Designing a minibinder against tubulin-specific chaperone A

An arginine partway along the first long helix of tubulin-specific chaperone A is the most distinctive residue of this site. It offers a long, positively charged side chain among a mix of greasy, basic and acidic neighbours, so a binder can meet it with charge, with hydrogen bonds or with a flat surface. The target is a small, helical fungal protein, from Agaricomycetes, and the sequence modelled may be only one domain of it. This page follows an 84-residue minibinder through a series of substitutions, each made on the best design so far, which is called the running best.

Target sequence: MSDIATIRRQLKIKTGVVKRLTKEVKVYEAEVEVLQKRLDKFIEESAEEWDIKNGRKVLEEGMKMIPDTQNRLSNYAKELVDIVGHAKQEPAFNGDADLAAAEDALKNAGFTS
Starting design: SEIERLEAIVREYEQIAEDIIENAGRKSKKEVKKQIESLLEGLDELLNELDDALEEEPSRPLQEMEQEVYKMDRRLWRLRSKLN

The two are predicted to dock like this:
């Protein structure tokens, strides 16, 4: 009985994390696009060397967030897949909303069960 | 109030994070990594709770708390990654 409550808690936590990280990747991608355009404009307009160097540094820092966040998403998604597998073995989760939400989050993140 | 309760939890987690960082040099990498992982799980729960609260009643204090917790979560994740 406590196993069912434990599975449900982990489903809710990891589903929330996977959903948040999926959205976060998109946010960083949009930020990088903005930073790239800003740097391109500095170069096109022959801005001062310091402005170009700073723009490159900021862009590089933003670009690192994408693979970092994708790697973190992958780790949590793998954990969620395991939890989903455990939940599917329990009759208490037949038609369960938390299980369905977890599966939907994995699908949206690009992970198949 | 709900906001005051959540603020207290955020401050508690901030103190725990500072303690981990301050004492990291005195502990093994495995020990520090385990402490970070435990705190990250707590932060994940707190973020879900803040998301739920914001869905019920958006407010500036809740939005600000979410941003602070988000920053703490990202800092801890980066530190954990360096310990691998």
């Amino acid at each position: 009985m406590s196993d069912i409550a434990t599975i449900r808690r982990q489903l809710k936590i990891k589903t929330g994390v996977v959903k948040r990280l999926t959205k976060e990747v998109k946010v960083y991608e949009a930020e990088v696009e903005v930073l790239q355009k800003r740097l391109d404009k500095f170069i096109e307009e022959s801005a001062e060397e310091w402005d170009i160097k700073n723009g490159r540094k900021v862009l590089e820092e933003g670009m690192k967030m994408i693979p970092d966040t994708q790697n973190r998403l992958s780790n949590y998604a793998k954990e969620l897949v395991d939890i989903v597998g455990h939940a599917k073995q329990e009759p208490a989760f037949n038609g369960d909303a938390d299980l369905a939400a977890a599966e939907d989050a994995l699908k949206n993140a690009g992970f198949t069960s | 109030s709900e906001i005051e309760r959540l603020e207290a939890i955020v401050r508690e987690y901030e103190q725990i994070a500072e303690d981990i960082i301050e004492n990291a040099g005195r502990k093994s990498k495995k020990e520090v990594k385990k402490q970070i992982e435990s705190l990250l799980e707590g932060l994940d729960e707190l973020l879900n709770e803040l998301d739920d609260a914001l869905e019920e009643e958006p407010s500036r204090p809740l939005q600000e708390m979410e941003q602070e917790v988000y920053k703490m979560d990202r800092r801890l994740w980066r530190l954990r990654s360096k310990l691998n």

The arginine is Arg20 of the target. Around it on the target lie Arg9, Lys12, Ile13, Val17, Glu24, Val27, Tyr28 and Glu31, and facing them across the groove are Glu61, Lys64, Met65, Asp68, Thr69, Arg72 and Tyr76. The starting binder used its second and third helices. On helix 2, Glu41 and Glu45 formed salt bridges with target Arg9, Asp44 and Asp51 did so with target Arg20, Leu47 lay against Arg20, and Asn48 hydrogen-bonded to it. On helix 3, Tyr70 rested on target Glu24, Asp73 paired with target Arg72, Trp77 covered target Arg72 and Tyr76, and Arg78 paired with target Asp68.

Every structure and every change in binding described here was computed by a model that judges predicted interfaces; nothing was measured, and whether any of these designs really binds is unknown.

Step 1 combined three substitutions: Glu41→Asp and Glu45→Arg on helix 2, and Arg74→Gly on helix 3. Glu41 had a salt bridge with target Arg9 and a hydrogen bond to target Gln10. Glu45 also paired with Arg9 and lay against target Ile13. Arg74 only grazed target Glu24, Tyr28, Met65 and Arg72. For the triple variant, binding to the target probably deteriorates, so the starting design remained the running best. The model gave no reliable placement, so there are no new contacts to read. Arginine at position 45 would bring positive charge towards target Arg9, which may have contributed, but the three effects cannot be separated.

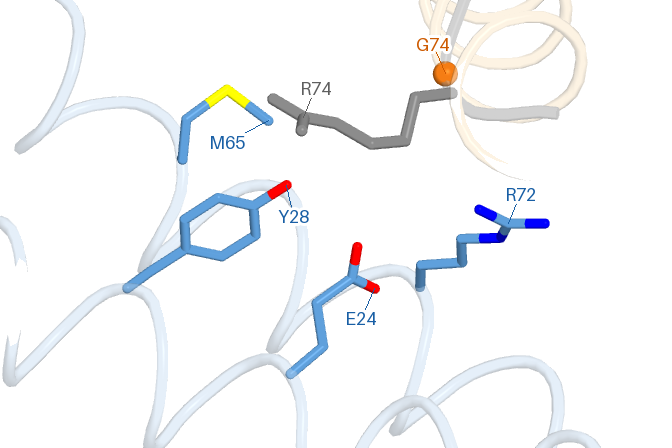
Close-up of Arg74→Gly, the variant laid onto the earlier design's pose, with the old side chain gray, the new one orange and target residues Glu24, Tyr28, Met65 and Arg72 blue. Here and below, any dashes link polar atoms that lie close in one sampled model; the text follows the consensus of the predictions, so the two can differ.

Step 2 brought together Glu45→Asp, Asn48→Gln and Trp77→Glu. In the running best, Glu45 paired with target Arg9 and touched target Ile13, Asn48 hydrogen-bonded to target Arg20, and Trp77 lay over target Arg72 and Tyr76. The variant carrying all three, modelled in complex with the target, is seemingly a weaker binder, and it was not carried forward. Its position on the target could not be predicted with any assurance. Replacing a large aromatic side chain with a charged one probably gave up nonpolar cover at position 77, though the other two changes may share the blame.

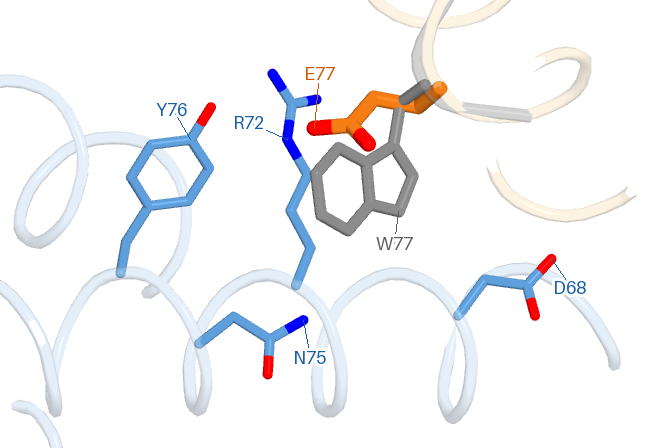
Close-up of Trp77→Glu, the variant laid onto the earlier design's pose, with target residues Asp68, Arg72, Asn75 and Tyr76.

Step 3 was a single substitution, Tyr70→Leu, on helix 3. The tyrosine had rested against target Glu24. Introducing Tyr70→Leu is predicted to raise binding to the target, and the variant became the running best. The leucine made only slight contact with target Arg20 and Glu24, while Asn48 of the binder, on the other helix, now also lay against target Gly16. These contacts do not really explain the gain, since the new side chain touches the target less firmly than the old one did.

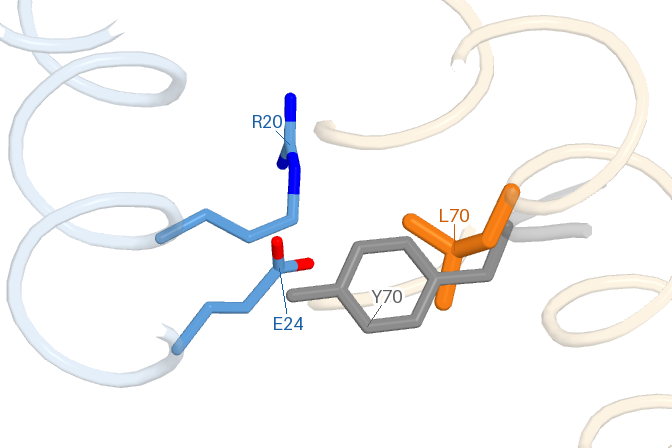
Close-up of Tyr70→Leu, with target residues Arg20 and Glu24.

Step 4 tested Asn48→Ser on helix 2. In the running best, Asn48 was well occupied: its side chain hydrogen-bonded to the backbone of target Ile13 and to target Arg20, and it lay against target Gly16. For the binder in complex with the target, the Asn48→Ser variant is predicted to be a strongly affinity-reducing change, and the asparagine was kept. The model found no dependable arrangement for the serine version. Serine is polar too, but smaller, so it probably could not replace all that the asparagine did.

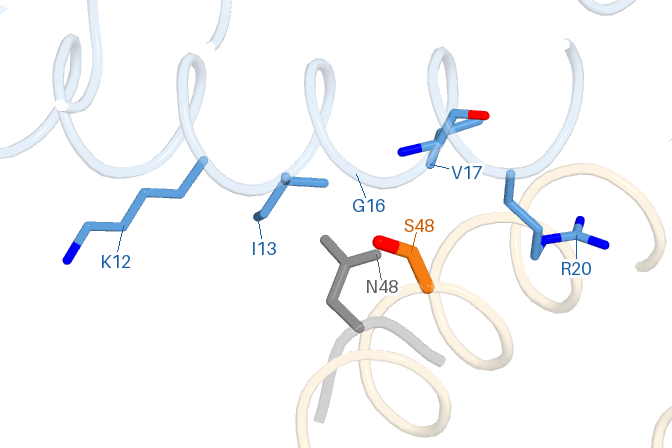
Close-up of Asn48→Ser, with target residues Lys12, Ile13, Gly16, Val17 and Arg20.

Step 5 returned to position 45 with one substitution, Glu45→Lys. The glutamate held a salt bridge with target Arg9 and touched target Ile13. For the Glu45→Lys variant, predicted binding to the target deteriorates by a large margin, and the running best did not change. No trustworthy pose came out of the model. The likely reason is charge: lysine swaps an attraction to Arg9 for a repulsion. Unlike step 1, this step tested the reversal alone.

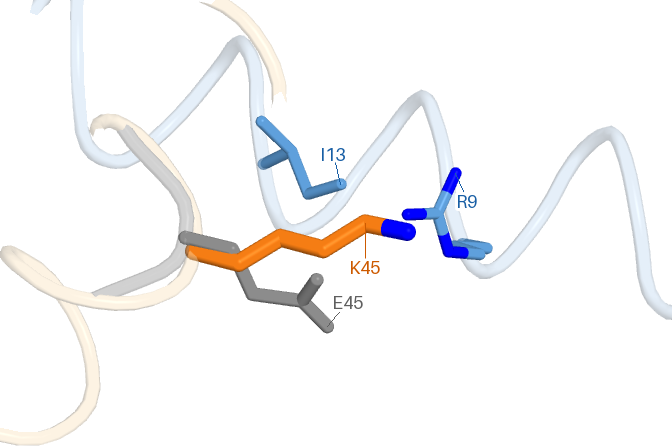
Close-up of Glu45→Lys, the variant laid onto the earlier design's pose, with target residues Arg9 and Ile13.

Step 6 made three conservative-looking substitutions together: Leu47→Met, Leu70→Val and Arg74→Lys. Leu47 lay against target Arg20, Leu70 made its slight contact with Arg20 and Glu24, and Arg74 hydrogen-bonded to target Tyr28. This variant, modelled in complex with the target, is seemingly a much weaker binder, and it was set aside. Its placement was too uncertain to interpret. Each substitution keeps the general character of the residue it replaces, so neither the chemistry nor the contacts show which one mattered.

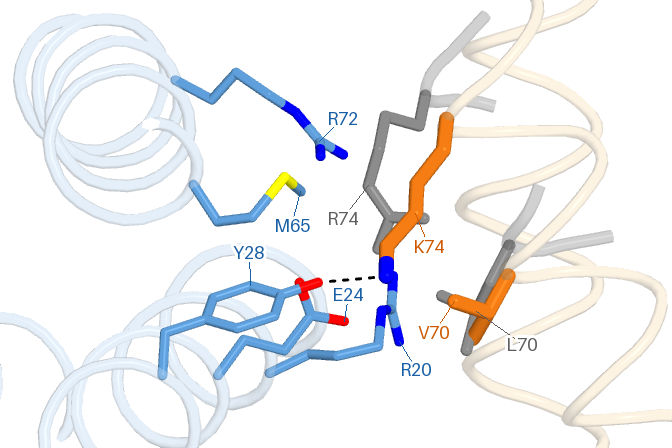
Close-up of Arg74→Lys and Leu70→Val, with target residues Arg20, Glu24, Tyr28, Met65 and Arg72.

Step 7 joined Glu41→Leu, Leu70→Ile and Arg74→Pro. Glu41 paired with target Arg9 and hydrogen-bonded to target Gln10, Leu70 lightly met Arg20 and Glu24, and Arg74 hydrogen-bonded to target Tyr28. Introducing the three together is predicted to lower binding to the target substantially, so the running best stood. Again the model could not settle on a pose. Proline fits poorly inside a helix, and position 74 is in helix 3, so it is a plausible culprit; the loss of Glu41's charge is another, and the step does not separate them.

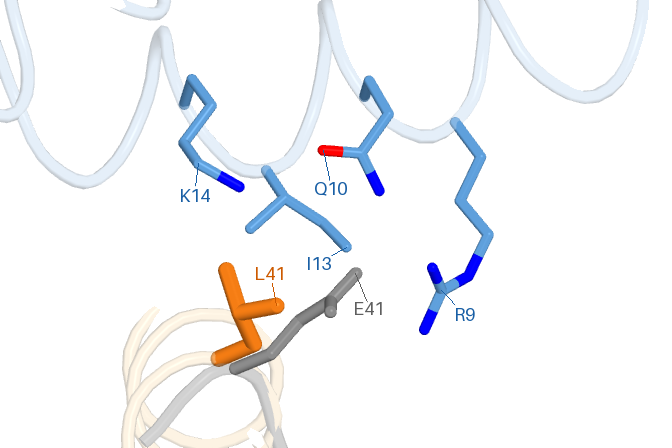
Close-up of Glu41→Leu, the variant laid onto the earlier design's pose, with target residues Arg9, Gln10, Ile13 and Lys14.

Step 8 put an acid at position 47 with Leu47→Asp. The leucine had lain against target Arg20. For the binder in complex with the target, this is predicted to be a severely affinity-reducing change, and Leu47 stayed. No firm pose was obtained. An acid near an arginine might look attractive, but here the opposite charge did not make up for the leucine. Probably this position needs nonpolar surface more than another negative charge.

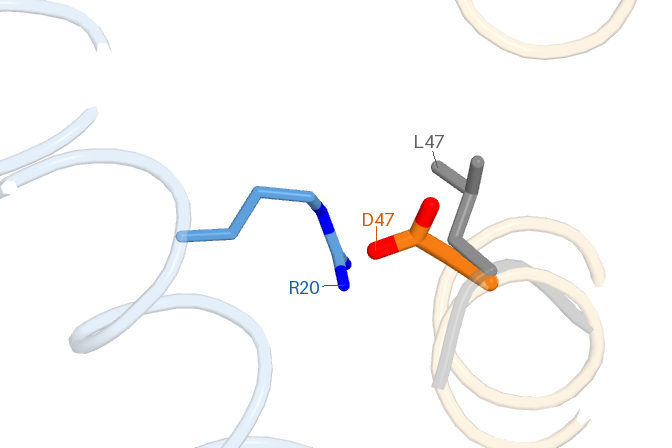
Close-up of Leu47→Asp, the variant laid onto the earlier design's pose, with target residue Arg20.

Step 9 changed helix 3 with Trp77→Lys. Trp77 covered target Arg72 and Tyr76. For the Trp77→Lys variant, binding to the target probably deteriorates, and by a wide margin; the tryptophan was retained. The model offered no clear placement for the new version. Lysine removes the aromatic surface and brings a positive charge near Arg72, which is likely to be unfavourable.

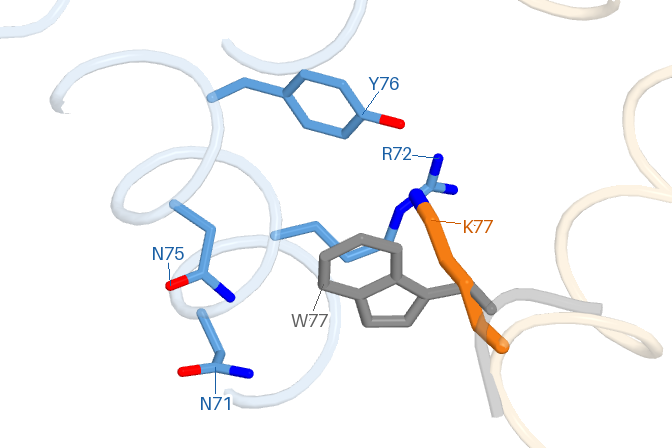
Close-up of Trp77→Lys, the variant laid onto the earlier design's pose, with target residues Asn71, Arg72, Asn75 and Tyr76.

Step 10 placed phenylalanine at three positions at once: Leu47→Phe, Asn48→Phe and Trp77→Phe. Leu47 lay against target Arg20. Asn48 hydrogen-bonded to Arg20 and to the backbone of Ile13 and touched Gly16, and Trp77 covered Arg72 and Tyr76. The triple-phenylalanine variant, modelled in complex with the target, is seemingly a far stronger binder, and it became the running best. The binder shifted on the target. Phe47 still lay against Arg20, Phe48 covered target Arg9, Lys12 and Ile13, and Phe77 reached target Met65, Asp68, Thr69 and Arg72. Glu49 gained a salt bridge with target Arg9, Arg78 gained one with target Glu31, and the backbone of Ser81 hydrogen-bonded to target Lys64. Glu41 lost its contacts with Arg9 and Gln10, and Glu45 no longer lay firmly against Ile13. The added aromatic surface on helix 2 probably helped, but the credit belongs to the set.

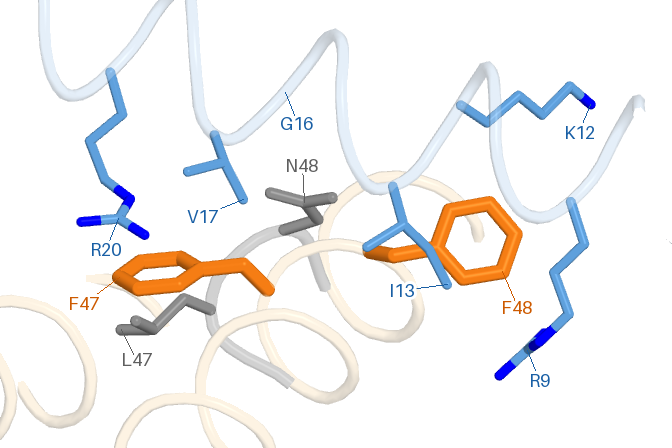
Close-up of Asn48→Phe and Leu47→Phe, with target residues Arg9, Lys12, Ile13, Gly16, Val17 and Arg20.

Step 11 tried Lys30→Ala, at the start of helix 2. Lys30 had no steady contact with the target. Introducing Lys30→Ala is predicted to leave binding to the target essentially intact, and with no gain to keep, the lysine stayed. The alanine had no steady contact either, which fits a position outside the interface.

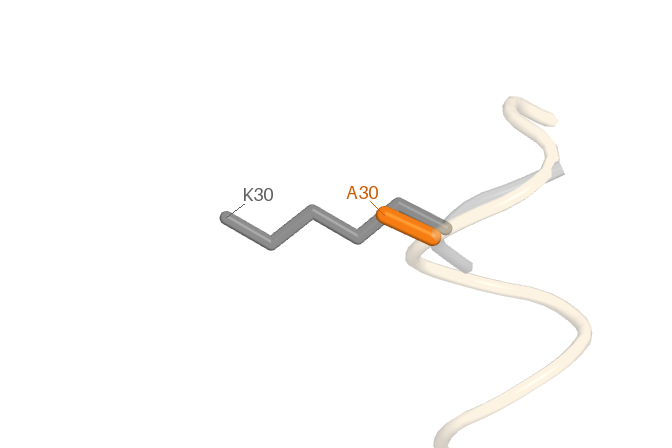
Close-up of Lys30→Ala, with no target residue near enough to be drawn.

Step 12 isolated position 77 with Phe77→Val. In the running best, Phe77 lay across target Met65, Asp68, Thr69 and Arg72. For the binder in complex with the target, this is predicted to be a strongly affinity-reducing change, and Phe77 was kept. The valine touched only Met65. Ser81 lost its hydrogen bonds to target Lys64 and Asp68, and Glu49 its salt bridge with Arg9. New salt bridges, from Asp44 to target Arg72 and from Arg80 to target Asp68, did not compensate, and Arg80 also came close to the like-charged Arg72. Valine is smaller and not aromatic, so it probably leaves much of this patch uncovered.

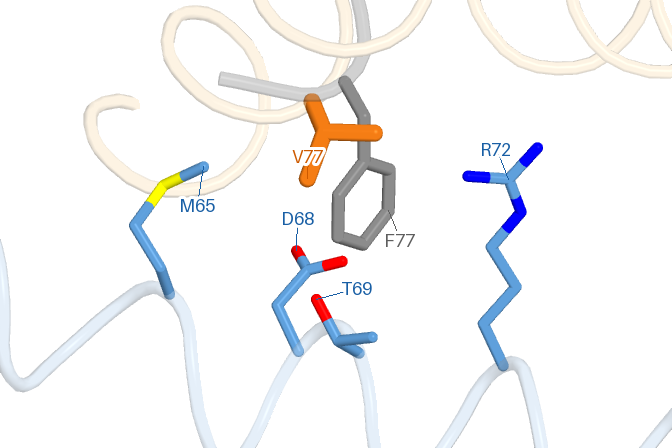
Close-up of Phe77→Val, with target residues Met65, Asp68, Thr69 and Arg72.

Step 13 isolated position 47 with Phe47→Ile. The phenylalanine lay against target Arg20. For the Phe47→Ile variant, binding to the target probably deteriorates, and the running best was unchanged. The isoleucine made only faint contact with Arg20. Elsewhere, Arg74 lost its salt bridge with target Glu24, and Asp73 came near that same acid. Isoleucine is greasy but lacks an aromatic ring, which suggests that the ring suits Arg20 better.

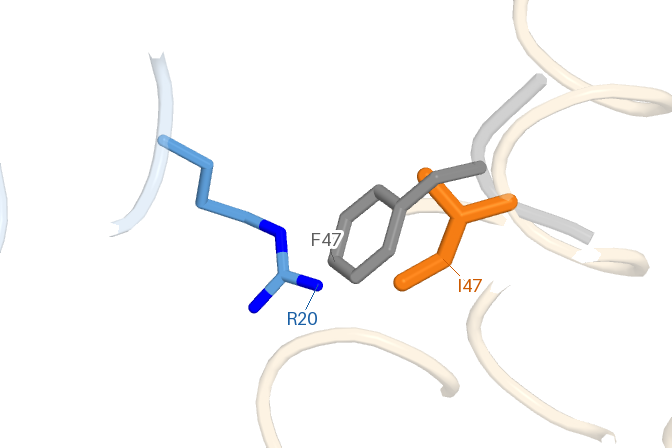
Close-up of Phe47→Ile, with target residue Arg20.

Step 14 combined Glu45→Gln, Asp73→Tyr and Arg74→Ile. Glu45 was then only brushing target Arg9 and Ile13, Asp73 held a salt bridge with target Arg72, and Arg74 held one with target Glu24. The combined variant, modelled in complex with the target, is seemingly a much weaker binder, and it was dropped. The binder shifted. Tyr73 met Arg20 instead of Arg72, with a hydrogen bond and surface contact, Ile74 lay against target Glu24, Val27 and Tyr28, and Gln45 had no steady contact. Asp44 lost its contacts with target Val17 and Tyr76. Asp51 and Glu55 formed salt bridges with target Lys19, and Glu66 one with target Lys23. Losing the charge pairs at 73 and 74 may have hurt, but the effects are not separable.

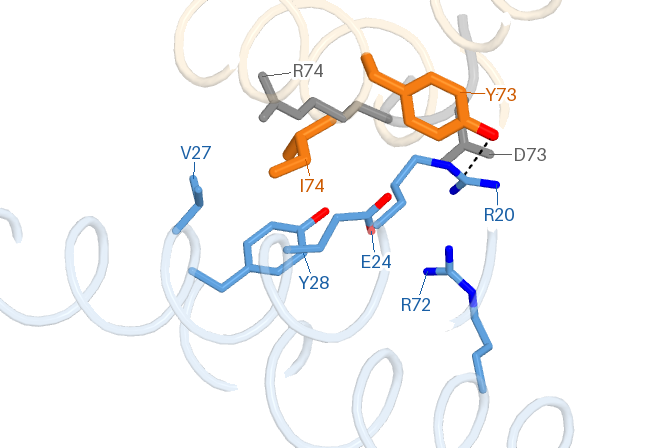
Close-up of Arg74→Ile and Asp73→Tyr, with target residues Arg20, Glu24, Val27, Tyr28 and Arg72.

Step 15 lengthened an acid with Asp44→Glu. Asp44 lay against target Val17 and Tyr76, paired with Arg20 and hydrogen-bonded to Tyr76. Introducing Asp44→Glu is predicted to leave binding to the target about as it was, so the aspartate was kept. The glutamate retained its contacts with Val17 and Tyr76 but formed its salt bridge with target Lys14 rather than Arg20. One basic partner probably stood in for the other.

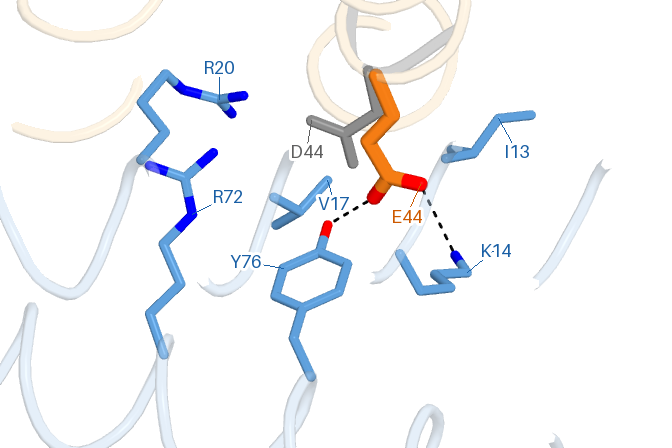
Close-up of Asp44→Glu, with target residues Ile13, Lys14, Val17, Arg20, Arg72 and Tyr76.

Step 16 repeated Asp44→Glu alongside Phe47→Tyr and Arg74→Met. Asp44 had the contacts just described, Phe47 lay against Arg20, and Arg74 paired with Glu24. For the binder in complex with the target, the set is predicted to be an affinity-reducing change, and it was not carried forward. The binder adopted a different pose: Glu44 paired with target Arg9, Tyr47 hydrogen-bonded to the backbone of target Ile13 and lay against Ile13 and Val17, and Met74 lay against target Glu79 and Ile83. Since Asp44→Glu alone was about neutral, the loss probably comes from the other two substitutions or from the combination.

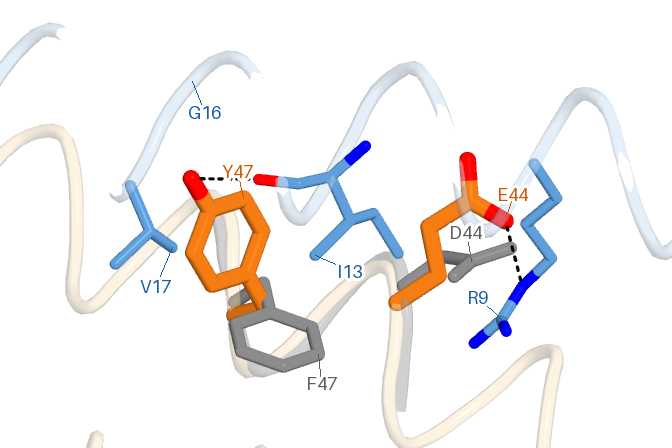
Close-up of Asp44→Glu and Phe47→Tyr, the old binder laid onto the new pose, with target residues Arg9, Ile13, Gly16 and Val17.

Step 17 removed the charge at the same position with Asp44→Asn. The aspartate it replaced paired with Arg20, hydrogen-bonded to Tyr76 and lay against Val17 and Tyr76. For the Asp44→Asn variant, binding to the target probably improves, and it became the running best. Asn44 hydrogen-bonded to both Arg20 and Tyr76 and still touched Val17, while Glu41 of the binder now hydrogen-bonded to Tyr76 and lay against it. Asparagine is polar without being charged, so hydrogen bonding seems to be enough here.

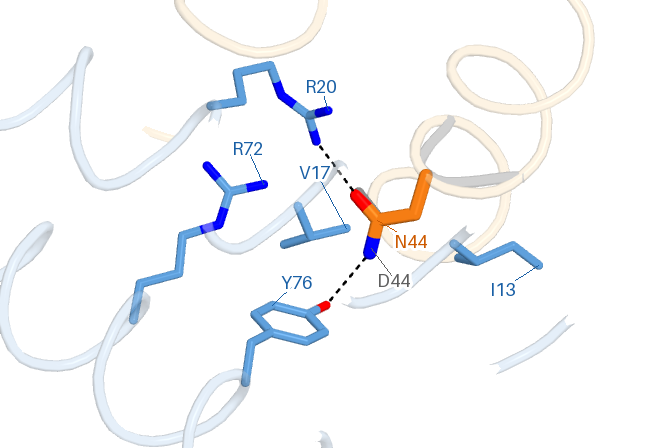
Close-up of Asp44→Asn, with target residues Ile13, Val17, Arg20, Arg72 and Tyr76.

Step 18 made the same kind of change at position 49, with Glu49→Asn. Glu49 held a salt bridge with target Arg9. The Glu49→Asn variant, modelled in complex with the target, is seemingly no different as a binder, and the glutamate stayed. The asparagine had no steady contact with the target, so the salt bridge probably contributes little.

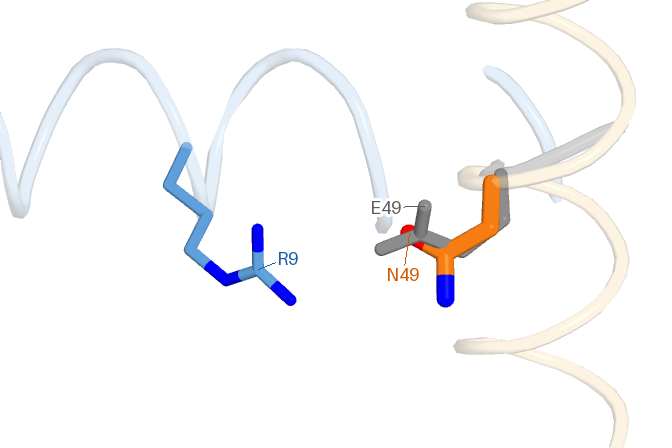
Close-up of Glu49→Asn, with target residue Arg9.

The overall best was therefore the design from step 17, which carries Asp44→Asn, Leu47→Phe, Asn48→Phe, Tyr70→Leu and Trp77→Phe relative to the start. It is predicted to bind far better than the starting design, and its modelled interface is a confident one.

Final design: SEIERLEAIVREYEQIAEDIIENAGRKSKKEVKKQIESLLEGLNELFFELDDALEEEPSRPLQEMEQEVLKMDRRLFRLRSKLN

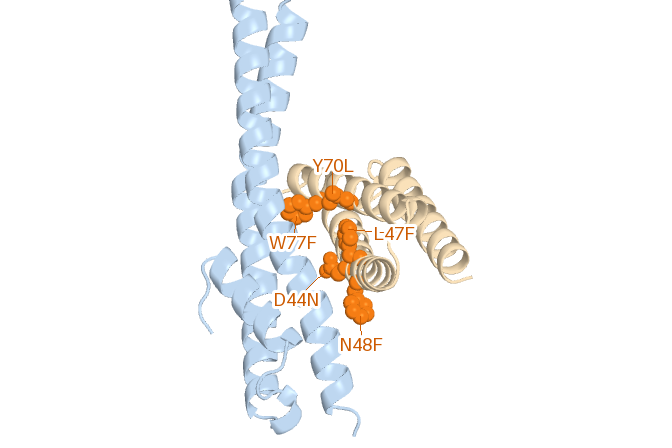
The whole final complex, with the target pale blue, the binder pale orange and the side chains that differ from the start shown as orange spheres.

Taken together, the predictions favor a binder that lays aromatic side chains across this site and surrounds them with matched polar contacts. Position 47, against target Arg20, favors phenylalanine: isoleucine alone was worse, and aspartate in place of the earlier leucine was much worse. Position 77 wants a broad aromatic side chain over target Met65, Asp68, Thr69 and Arg72, since valine and lysine each cost a great deal when tried alone. Position 48 accepted phenylalanine as part of a set, over target Arg9, Lys12 and Ile13, whereas serine in place of the earlier asparagine did badly. Position 44 needs a polar side chain that can reach target Arg20 and Tyr76, and uncharged asparagine was predicted to do better than either acid.

Position 45 should stay acidic near target Arg9, and lysine there is the clearest thing to avoid. Glu41, Asp73 and Arg74 are best left alone, with less certainty, because they were changed only in combinations, all of which lost. Leucine at position 70 was favored over tyrosine for reasons the contacts do not show. Positions 30 and 49 look tolerant, at least to the one substitution tried at each. A salt bridge on its own is a poor guide here: the one at position 49 could go at no predicted cost, while losing aromatic cover at 47 or 77 was predicted to hurt.